An arginine gives this site its character: a large, positively charged residue on a loop, with an exposed patch around it that a binder can cover. The target is WbuC, a cupin fold metalloprotein from Pseudomonadota, and the binder is an 86-residue minibinder. Every structure and binding outcome here is a computer estimate; nothing has been tested at the bench.

Target sequence: MKRIQASDLAALSRDASKAPRRRSNLNLHPELADPVQRLLNAIEPGSYVPPHRHGSPAKWELFVILSGAIAVLIFDGEGKVLERVELDADGPTRMVEIPPAAWHSAVALRAGTVVLEVKPGPYAALASEDFASWAPKDGTEEAAALVERLARAGVGECLG

Starting binder sequence: MSVKLTMKAEEKKDLKEAIQPFTLGGKKYVVEAYAYKTEDGYGWQAQVFPASEDADGYADINQQVQFKKKVSFDPEKNEFVVEIED

In silico complex, binder last:
Amino acid sequence: MKRIQASDLAALSRDASKAPRRRSNLNLHPELADPVQRLLNAIEPGSYVPPHRHGSPAKWELFVILSGAIAVLIFDGEGKVLERVELDADGPTRMVEIPPAAWHSAVALRAGTVVLEVKPGPYAALASEDFASWAPKDGTEEAAALVERLARAGVGECLG
Amino acid sequence: MSVKLTMKAEEKKDLKEAIQPFTLGGKKYVVEAYAYKTEDGYGWQAQVFPASEDADGYADINQQVQFKKKVSFDPEKNEFVVEIED
Repeated sequence: MKRIQASDLAALSRDASKAPRRRSNLNLHPELADPVQRLLNAIEPGSYVPPHRHGSPAKWELFVILSGAIAVLIFDGEGKVLERVELDADGPTRMVEIPPAAWHSAVALRAGTVVLEVKPGPYAALASEDFASWAPKDGTEEAAALVERLARAGVGECLG
Repeated sequence: MSVKLTMKAEEKKDLKEAIQPFTLGGKKYVVEAYAYKTEDGYGWQAQVFPASEDADGYADINQQVQFKKKVSFDPEKNEFVVEIED
């Protein structure tokens, strides 16, 4: 049996807060080839998740909030926000499933945010066309600015 | 199988870091080592990611790979040594 305790979540969040990309994940699947990927993702405010899709092959993705709060956004191909769902471990919305091949991103709204992610395996590296062309690359000033916008963006806002 | 990497740190805002691609078992990865200031000196760690298809050595940072690893940082040489074992 693999047991995850609250102290394991706190430790993962501490790691994320010190990492350059401000996130850290813990894979529960023993190898990348596993037919079901399941991982904890500790994400701190300011961490940039480049807008992307899982399109090769098309995969759904389930997000379950374990600690903190996170906004999950769905976009069209040009960066218009089609949907926004806020998950909060202390609030009414605790999970969301992203449909296969949907353009999406997520942004932590609180320090100490940890999400359980579940998606079909095996691991597949994203192709270049699966990163949104309108979105900046990680590590740029433009990416840092986009993180701030993502935290507040409402349905109908154009981020492209 | 294992690999040992010696990486020169660069100053980045409030931490020191080094990023380097490597290959293990015929697959490509990127390691990102970093050091942060503590009361008594430095703490340090490394994260390993699968290599992104789109990256010029950039990591696919959405999925860390859990290898066994040993990380050290020498503040006098400004260097990380990372040993990675599958």

The arginine is target Arg21. In the starting design, binder Glu32 forms a salt bridge with it and binder Ile61 packs against it. Next door, binder Tyr34 covers target Lys18, Ala19 and Pro20. The binder loop from Asn62 to Gln66 runs along the target strand from Arg23 to Asn27, largely through hydrogen bonds. Further along, binder Asp54 and Asp60 meet target Ser128 and Tyr123. Each round below tests a substitution in the working design, the best binder so far.

Round 1: Asp54 to Phe

Binder Asp54 sits in a loop and packs against target Ser128. The substitution replaces a small acid with a large aromatic ring. Does the Asp54 to Phe variant hold on to the target more tightly?

Prediction: Seemingly not; its grip stays similar, and the working design is unchanged. The modelled binder shifts its pose, leaving Phe54 with only a slight touch on target Arg21. Asp60 loses its hydrogen bond to Tyr123, while Gln47, Ser52 and Glu53 gain bonds to the target. These gains and losses may roughly cancel.

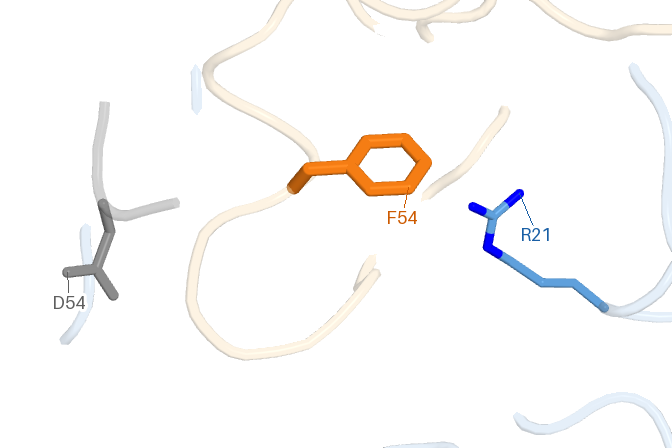
Close-up of Asp54 to Phe, old side chain gray, new one orange and target Arg21 blue, with the old binder laid onto the new pose. Only one of the repeated predictions is pictured each time, with dashes for its possible hydrogen bonds; the text goes by what most predictions agree on, which may be fewer bonds.

Round 2: Glu53 to Phe

Binder Glu53, in the same loop, has no steady contact with the target. Evaluate how Glu53 to Phe affects this binder compared with the working design.

Prediction: It probably matches the working design, which stays as it is. Phe53 now packs on target Ser128, yet this brings no expected gain in affinity. A small polar serine probably offers an aromatic ring little to hold.

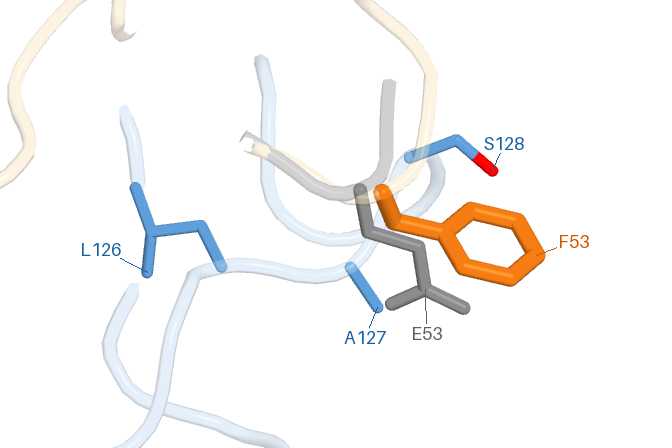
Close-up of Glu53 to Phe, with target Leu126, Ala127 and Ser128.

Round 3: Gln64 to Glu

Binder Gln64 lies in the loop that follows the target strand. Its side chain hydrogen-bonds to Ser24 and to the backbone of Asn25, while its own backbone bonds to Asn25 and Asn27. The substitution keeps the size and adds a negative charge. Classify the Gln64 to Glu variant as affinity-enhancing, affinity-reducing, or neutral toward the target.

Prediction: Affinity-enhancing, so Glu64 joins the working design. The side chain keeps its bond to the backbone of Asn25 and packs on that residue, and the backbone bond to Asn27 remains. The bond to Ser24 is gone. These contacts alone do not explain the improvement.

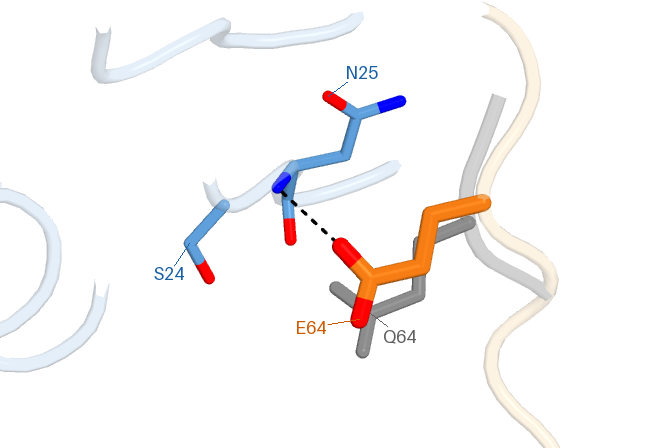
Close-up of Gln64 to Glu, with target Ser24 and Asn25.

Round 4: Glu32 to Met

Binder Glu32, on a strand, packs on target Pro20 and forms a salt bridge with Arg21. Methionine is flexible and greasy, with no charge. Does the Glu32 to Met variant hold on to the target more tightly?

Prediction: Seemingly not; its grip loosens by a large margin, and the working design is retained. The model settles on no reliable binding arrangement, so there are no new contacts to read. Losing the negative charge opposite Arg21 is a likely contributor.

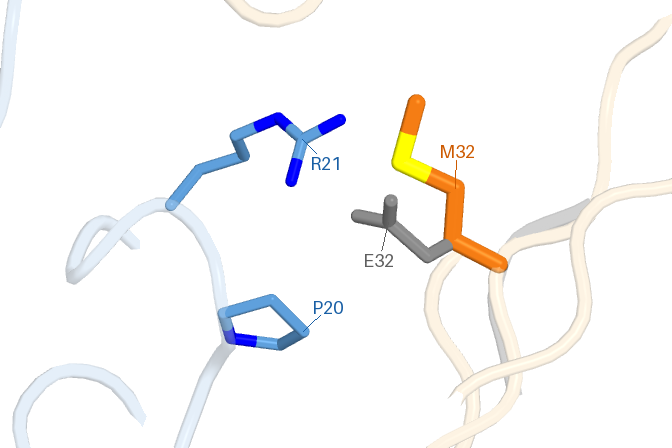
Close-up of Glu32 to Met, with target Pro20 and Arg21.

Round 5: Glu32 to Ala

The same glutamate, with its packing on Pro20 and its salt bridge to Arg21, is now cut back to a methyl group. Evaluate how Glu32 to Ala affects this binder compared with the working design.

Prediction: It probably underperforms the working design, which is kept. Ala32 makes no steady contact with the target, and binder Val65 also loses its packing on Leu32. Alanine is probably too short, and has no charge, to replace what glutamate does beside Arg21.

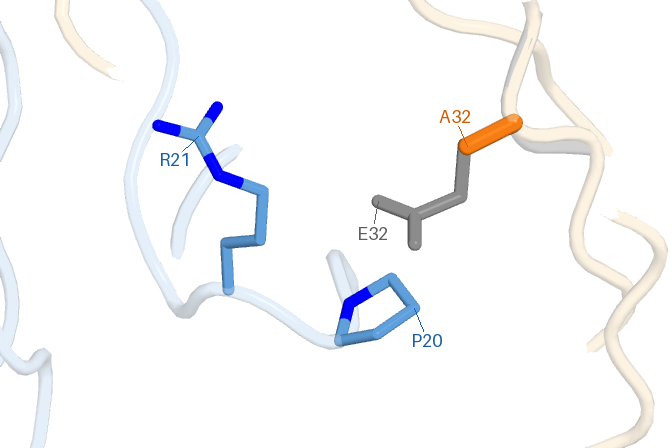
Close-up of Glu32 to Ala, with target Pro20 and Arg21.

Round 6: Glu32 to Lys

Here the glutamate that pairs with Arg21 and packs on Pro20 becomes a long side chain of opposite charge. Classify the Glu32 to Lys variant as affinity-enhancing, affinity-reducing, or neutral toward the target.

Prediction: Affinity-reducing; the working design stands. Lys32 finds no steady contact. Nearby loop residues gain some, including a bond from the backbone of Asp60 to Arg21, but they do not make up the loss. A positive charge probably repels Arg21 where a negative one attracted it.

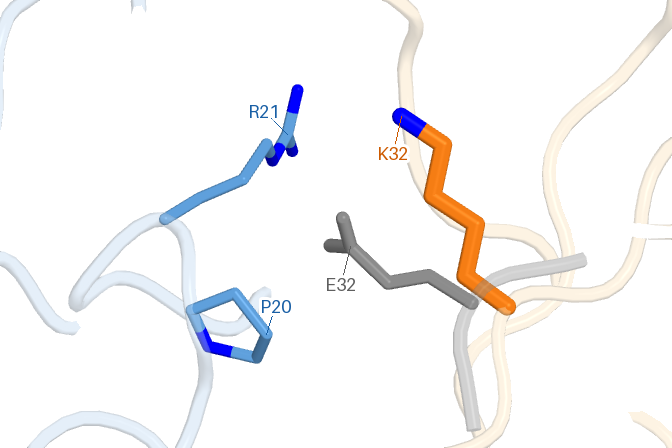
Close-up of Glu32 to Lys, with target Pro20 and Arg21.

Round 7: Tyr34 to Trp

Binder Tyr34, on the same strand as Glu32, packs on target Lys18, Ala19 and Pro20. Tryptophan is a larger aromatic. Does the Tyr34 to Trp variant hold on to the target more tightly?

Prediction: Seemingly not; its grip loosens, and Tyr34 stays. Trp34 still packs on Ala19 and Pro20 and hydrogen-bonds to the backbone of Lys18, but it no longer packs on that lysine. Val65 also loses Leu32. The lost packing on Lys18 may matter more than the new bond.

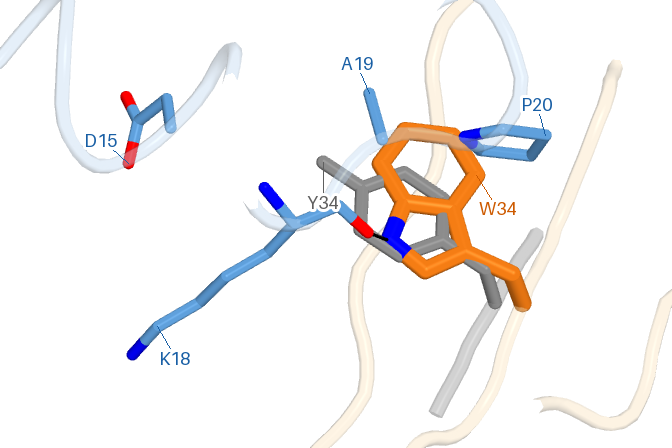
Close-up of Tyr34 to Trp, with target Asp15, Lys18, Ala19 and Pro20.

Round 8: Ser52 to Leu

Binder Ser52, in a loop, makes only slight contact with target Leu126. The substitution swaps a small polar side chain for a greasy one. Evaluate how Ser52 to Leu affects this binder compared with the working design.

Prediction: It probably outperforms the working design, and Leu52 is carried forward. The new side chain packs on Leu126 and Phe131. Glu53 gains a backbone-to-backbone bond with Leu126, and Asp54 gains a bond to the backbone of Ser128. Leucine likely suits this spot because its neighbors are hydrophobic too.

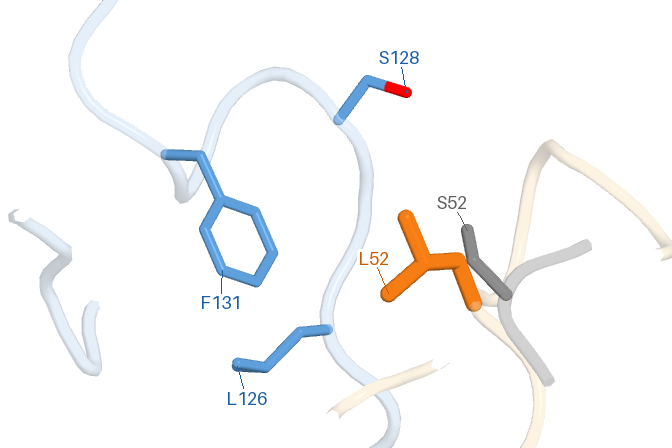
Close-up of Ser52 to Leu, with target Leu126, Ser128 and Phe131.

Round 9: Gln66 to Trp

Binder Gln66, at the end of the strand-following loop, hydrogen-bonds through its side chain to the backbone of target Asn25 and Asn27. It also bonds to the side chain of Asn27 and packs on it. Classify the Gln66 to Trp variant as affinity-enhancing, affinity-reducing, or neutral toward the target.

Prediction: Affinity-reducing; Gln66 is kept. Trp66 scarcely meets Asn27, and its hydrogen bonds are gone. Bulk is probably a poor substitute for polarity beside a strand edge lined with asparagines.

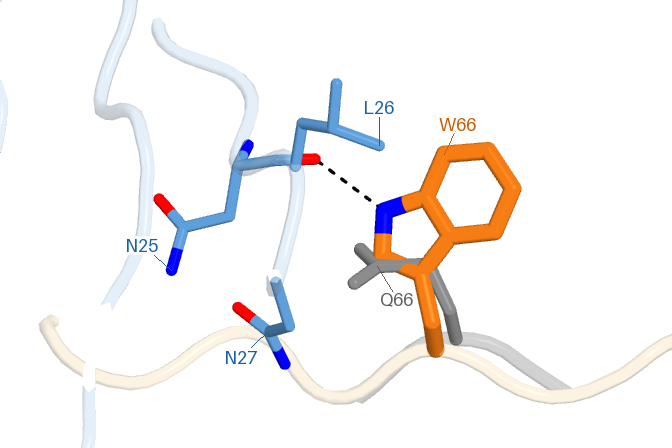
Close-up of Gln66 to Trp, with target Asn25, Leu26 and Asn27.

Round 10: Tyr34 to His

Tyr34, still packed on Lys18, Ala19 and Pro20, is now exchanged for a smaller, more polar ring. Does the Tyr34 to His variant hold on to the target more tightly?

Prediction: Seemingly not; its grip loosens, and the working design is unchanged. His34 bonds to the backbone of Lys18 and packs on Ala19 and Pro20, but its packing on Lys18 disappears. Glu32 also loses its packing on Pro20. The missing cover over Lys18 is a plausible cause.

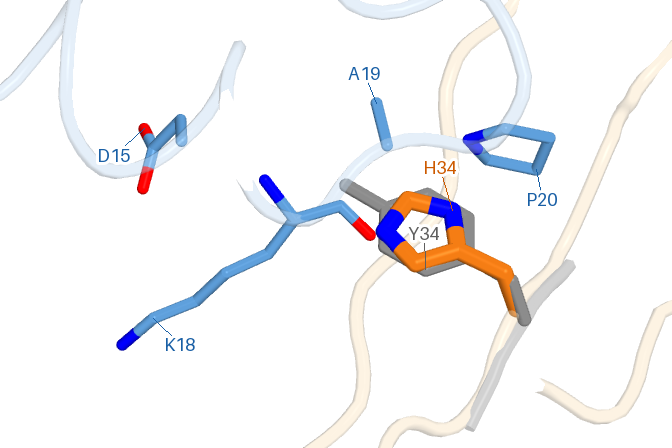
Close-up of Tyr34 to His, with target Asp15, Lys18, Ala19 and Pro20.

Round 11: Gln63 to Trp

Binder Gln63, in the loop, packs on target Leu32 and Tyr123 and hydrogen-bonds to Gln37. Evaluate how Gln63 to Trp affects this binder compared with the working design.

Prediction: It probably underperforms the working design, which is retained. Trp63 packs broadly, on Gln37, Leu39, Lys119 and Tyr123, but cannot keep the bond to Gln37. Ile61 also gives up its packing on Arg21 and Asp138. The larger ring may disturb its neighbors more than its own packing repays.

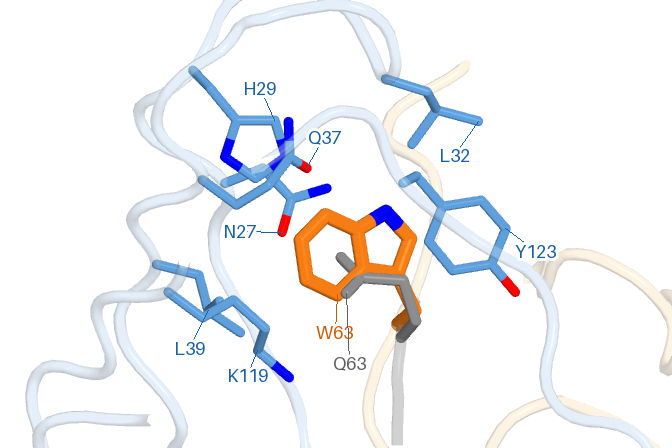
Close-up of Gln63 to Trp, with target Asn27, His29, Leu32, Gln37, Leu39, Lys119 and Tyr123.

Round 12: Gln66 to His

Gln66, which bonds to the backbone of Asn25 and Asn27 and to the side chain of Asn27, is replaced by a ring that is also polar. Classify the Gln66 to His variant as affinity-enhancing, affinity-reducing, or neutral toward the target.

Prediction: Neutral; the working design keeps Gln66. His66 retains the bonds to the backbone of both asparagines and packs on both. Its ability to hydrogen-bond probably lets it stand in for glutamine.

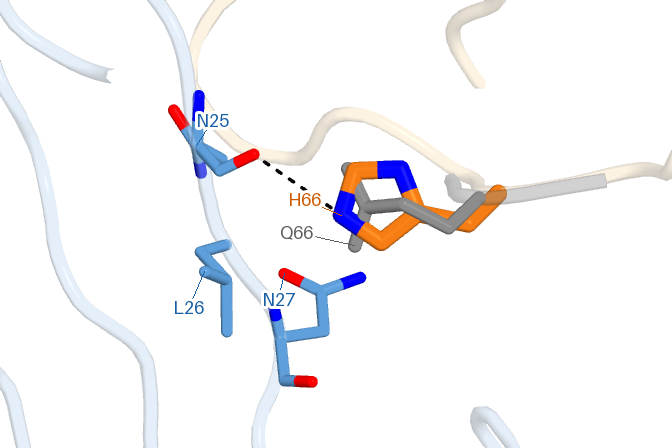
Close-up of Gln66 to His, with target Asn25, Leu26 and Asn27.

Round 13: Asp54 to Ala

With Leu52 in place, binder Asp54 packs on target Ala127 and Ser128 and hydrogen-bonds to both the backbone and side chain of Ser128. Does the Asp54 to Ala variant hold on to the target more tightly?

Prediction: Seemingly not; its grip loosens, and Asp54 stays. Ala54 hardly meets Ser128. Nearby, Leu52 loses its packing on Leu126, and Glu53 its backbone bond there. Alanine cannot make the side-chain hydrogen bonds that aspartate did, which probably weakens this stretch.

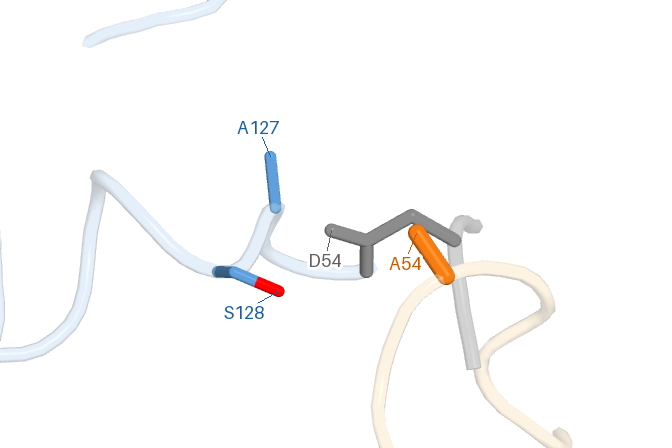
Close-up of Asp54 to Ala, with target Ala127 and Ser128.

Round 14: Phe49 to Tyr

Binder Phe49, on a strand, packs on target Arg21. The substitution adds a hydroxyl group to the ring. Evaluate how Phe49 to Tyr affects this binder compared with the working design.

Prediction: It probably matches the working design, which is left as it is. Tyr49 packs on Arg21 just as Phe49 did. The aromatic ring is likely what counts here, with the hydroxyl adding no new contact.

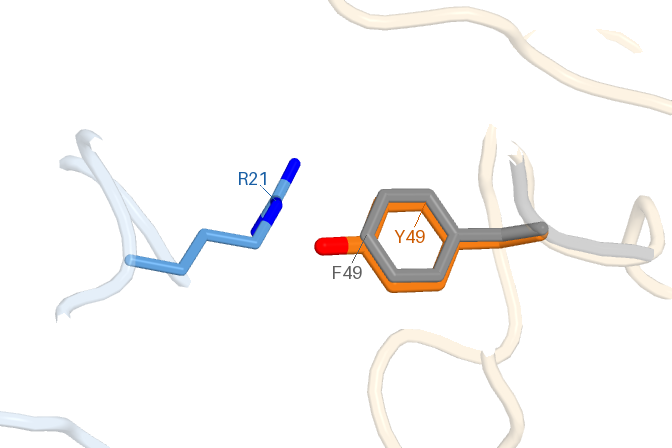
Close-up of Phe49 to Tyr, with target Arg21.

Round 15: Asp60 to Thr

Binder Asp60, in a loop, hydrogen-bonds to target Tyr123 and packs on Tyr123 and Leu126. Classify the Asp60 to Thr variant as affinity-enhancing, affinity-reducing, or neutral toward the target.

Prediction: Affinity-reducing; Asp60 is kept. Thr60 reaches the target through a backbone bond to Arg21, and the contacts with Tyr123 and Leu126 vanish. Glu53 and Asp54 lose bonds as well. Threonine's shorter polar group probably serves Tyr123 less well.

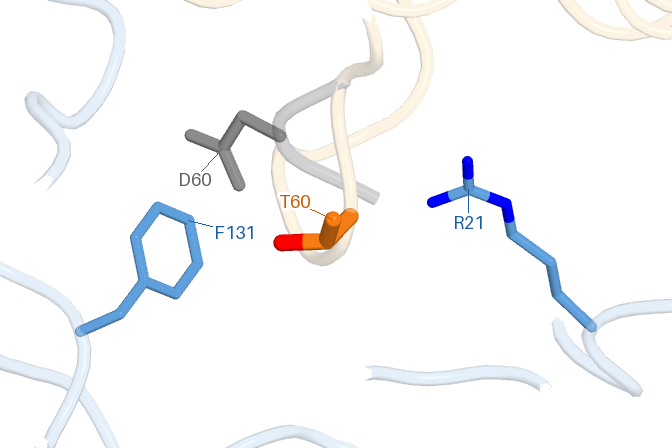
Close-up of Asp60 to Thr, with target Arg21 and Phe131 and the old binder laid onto the new pose.

Round 16: Ile61 to Trp

Binder Ile61, in the loop, packs on target Arg21, Arg23, Pro50 and Asp138. Does the Ile61 to Trp variant hold on to the target more tightly?

Prediction: Seemingly yes, and Trp61 enters the working design. It packs on Arg21, and its backbone bonds to Arg23. Binder Tyr58 now packs on Lys137 and bonds to the backbone of Asp138, while Phe49 loses Arg21. A broad aromatic ring probably suits the long, charged arginine.

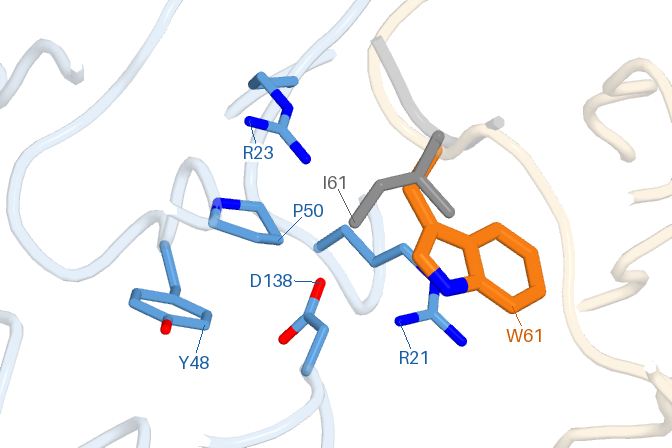
Close-up of Ile61 to Trp, with target Arg21, Arg23, Tyr48, Pro50 and Asp138.

Round 17: Asp60 to Asn

Asp60, hydrogen-bonded to Tyr123 and packed on it, now gives up its charge while keeping its size. Evaluate how Asp60 to Asn affects this binder compared with the working design.

Prediction: It probably matches the working design, which does not change. Asn60 keeps the bond to Tyr123 and packs on Leu126, while Gln63 trades its bond to Gln37 for one to Lys119. Hydrogen bonding at this position seems to matter more than charge.

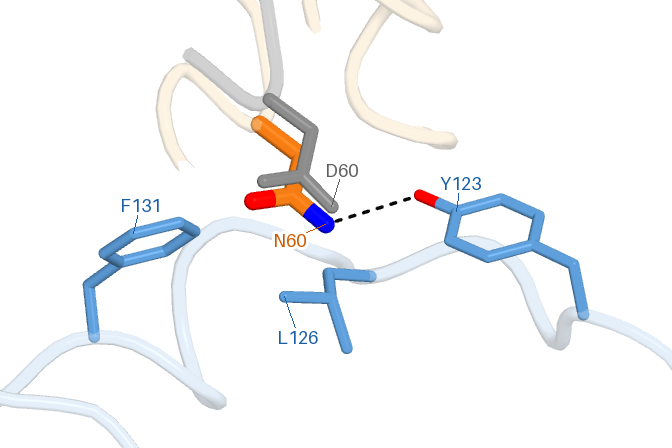
Close-up of Asp60 to Asn, with target Tyr123, Leu126 and Phe131.

The best design

The working design now stands as the overall best. It carries Gln64 to Glu, Ser52 to Leu and Ile61 to Trp, and is predicted to bind far better than the starting design.

Final binder sequence: MSVKLTMKAEEKKDLKEAIQPFTLGGKKYVVEAYAYKTEDGYGWQAQVFPALEDADGYADWNQEVQFKKKVSFDPEKNEFVVEIED

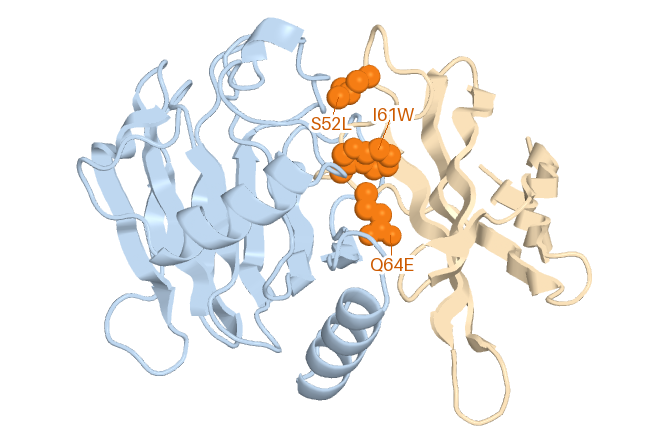
The whole final complex, target pale blue and binder pale orange, with the side chains that differ from the start as orange spheres.

What this target wants from a binder

Around target Arg21, the predictions favor a negative charge at binder position 32: the neutral and positive replacements tried there all weaken the modelled binding. They also favor an aromatic ring at 61, though Tyr58's new contacts may share the credit. At 49, phenylalanine and tyrosine serve equally well. Position 34 favors tyrosine over Lys18, Ala19 and Pro20; being aromatic is not enough, since tryptophan and histidine both fall short.

Along the target strand, position 66 wants a polar side chain that can bond to the backbone of Asn25 and Asn27. Glutamine and histidine do this; tryptophan does not. Glutamate is favored at 64, for reasons the contacts leave open. Position 63 seems better with glutamine than with a bulky ring.

Near Tyr123, position 60 favors aspartate or asparagine over threonine. Leucine at 52 suits the greasy patch of Leu126 and Phe131. Position 54 is less certain: phenylalanine was neutral before Leu52 arrived, and alanine harmful after it. What to avoid, then, is losing the charge that faces Arg21, or trading hydrogen-bonding side chains for bulk along the strand.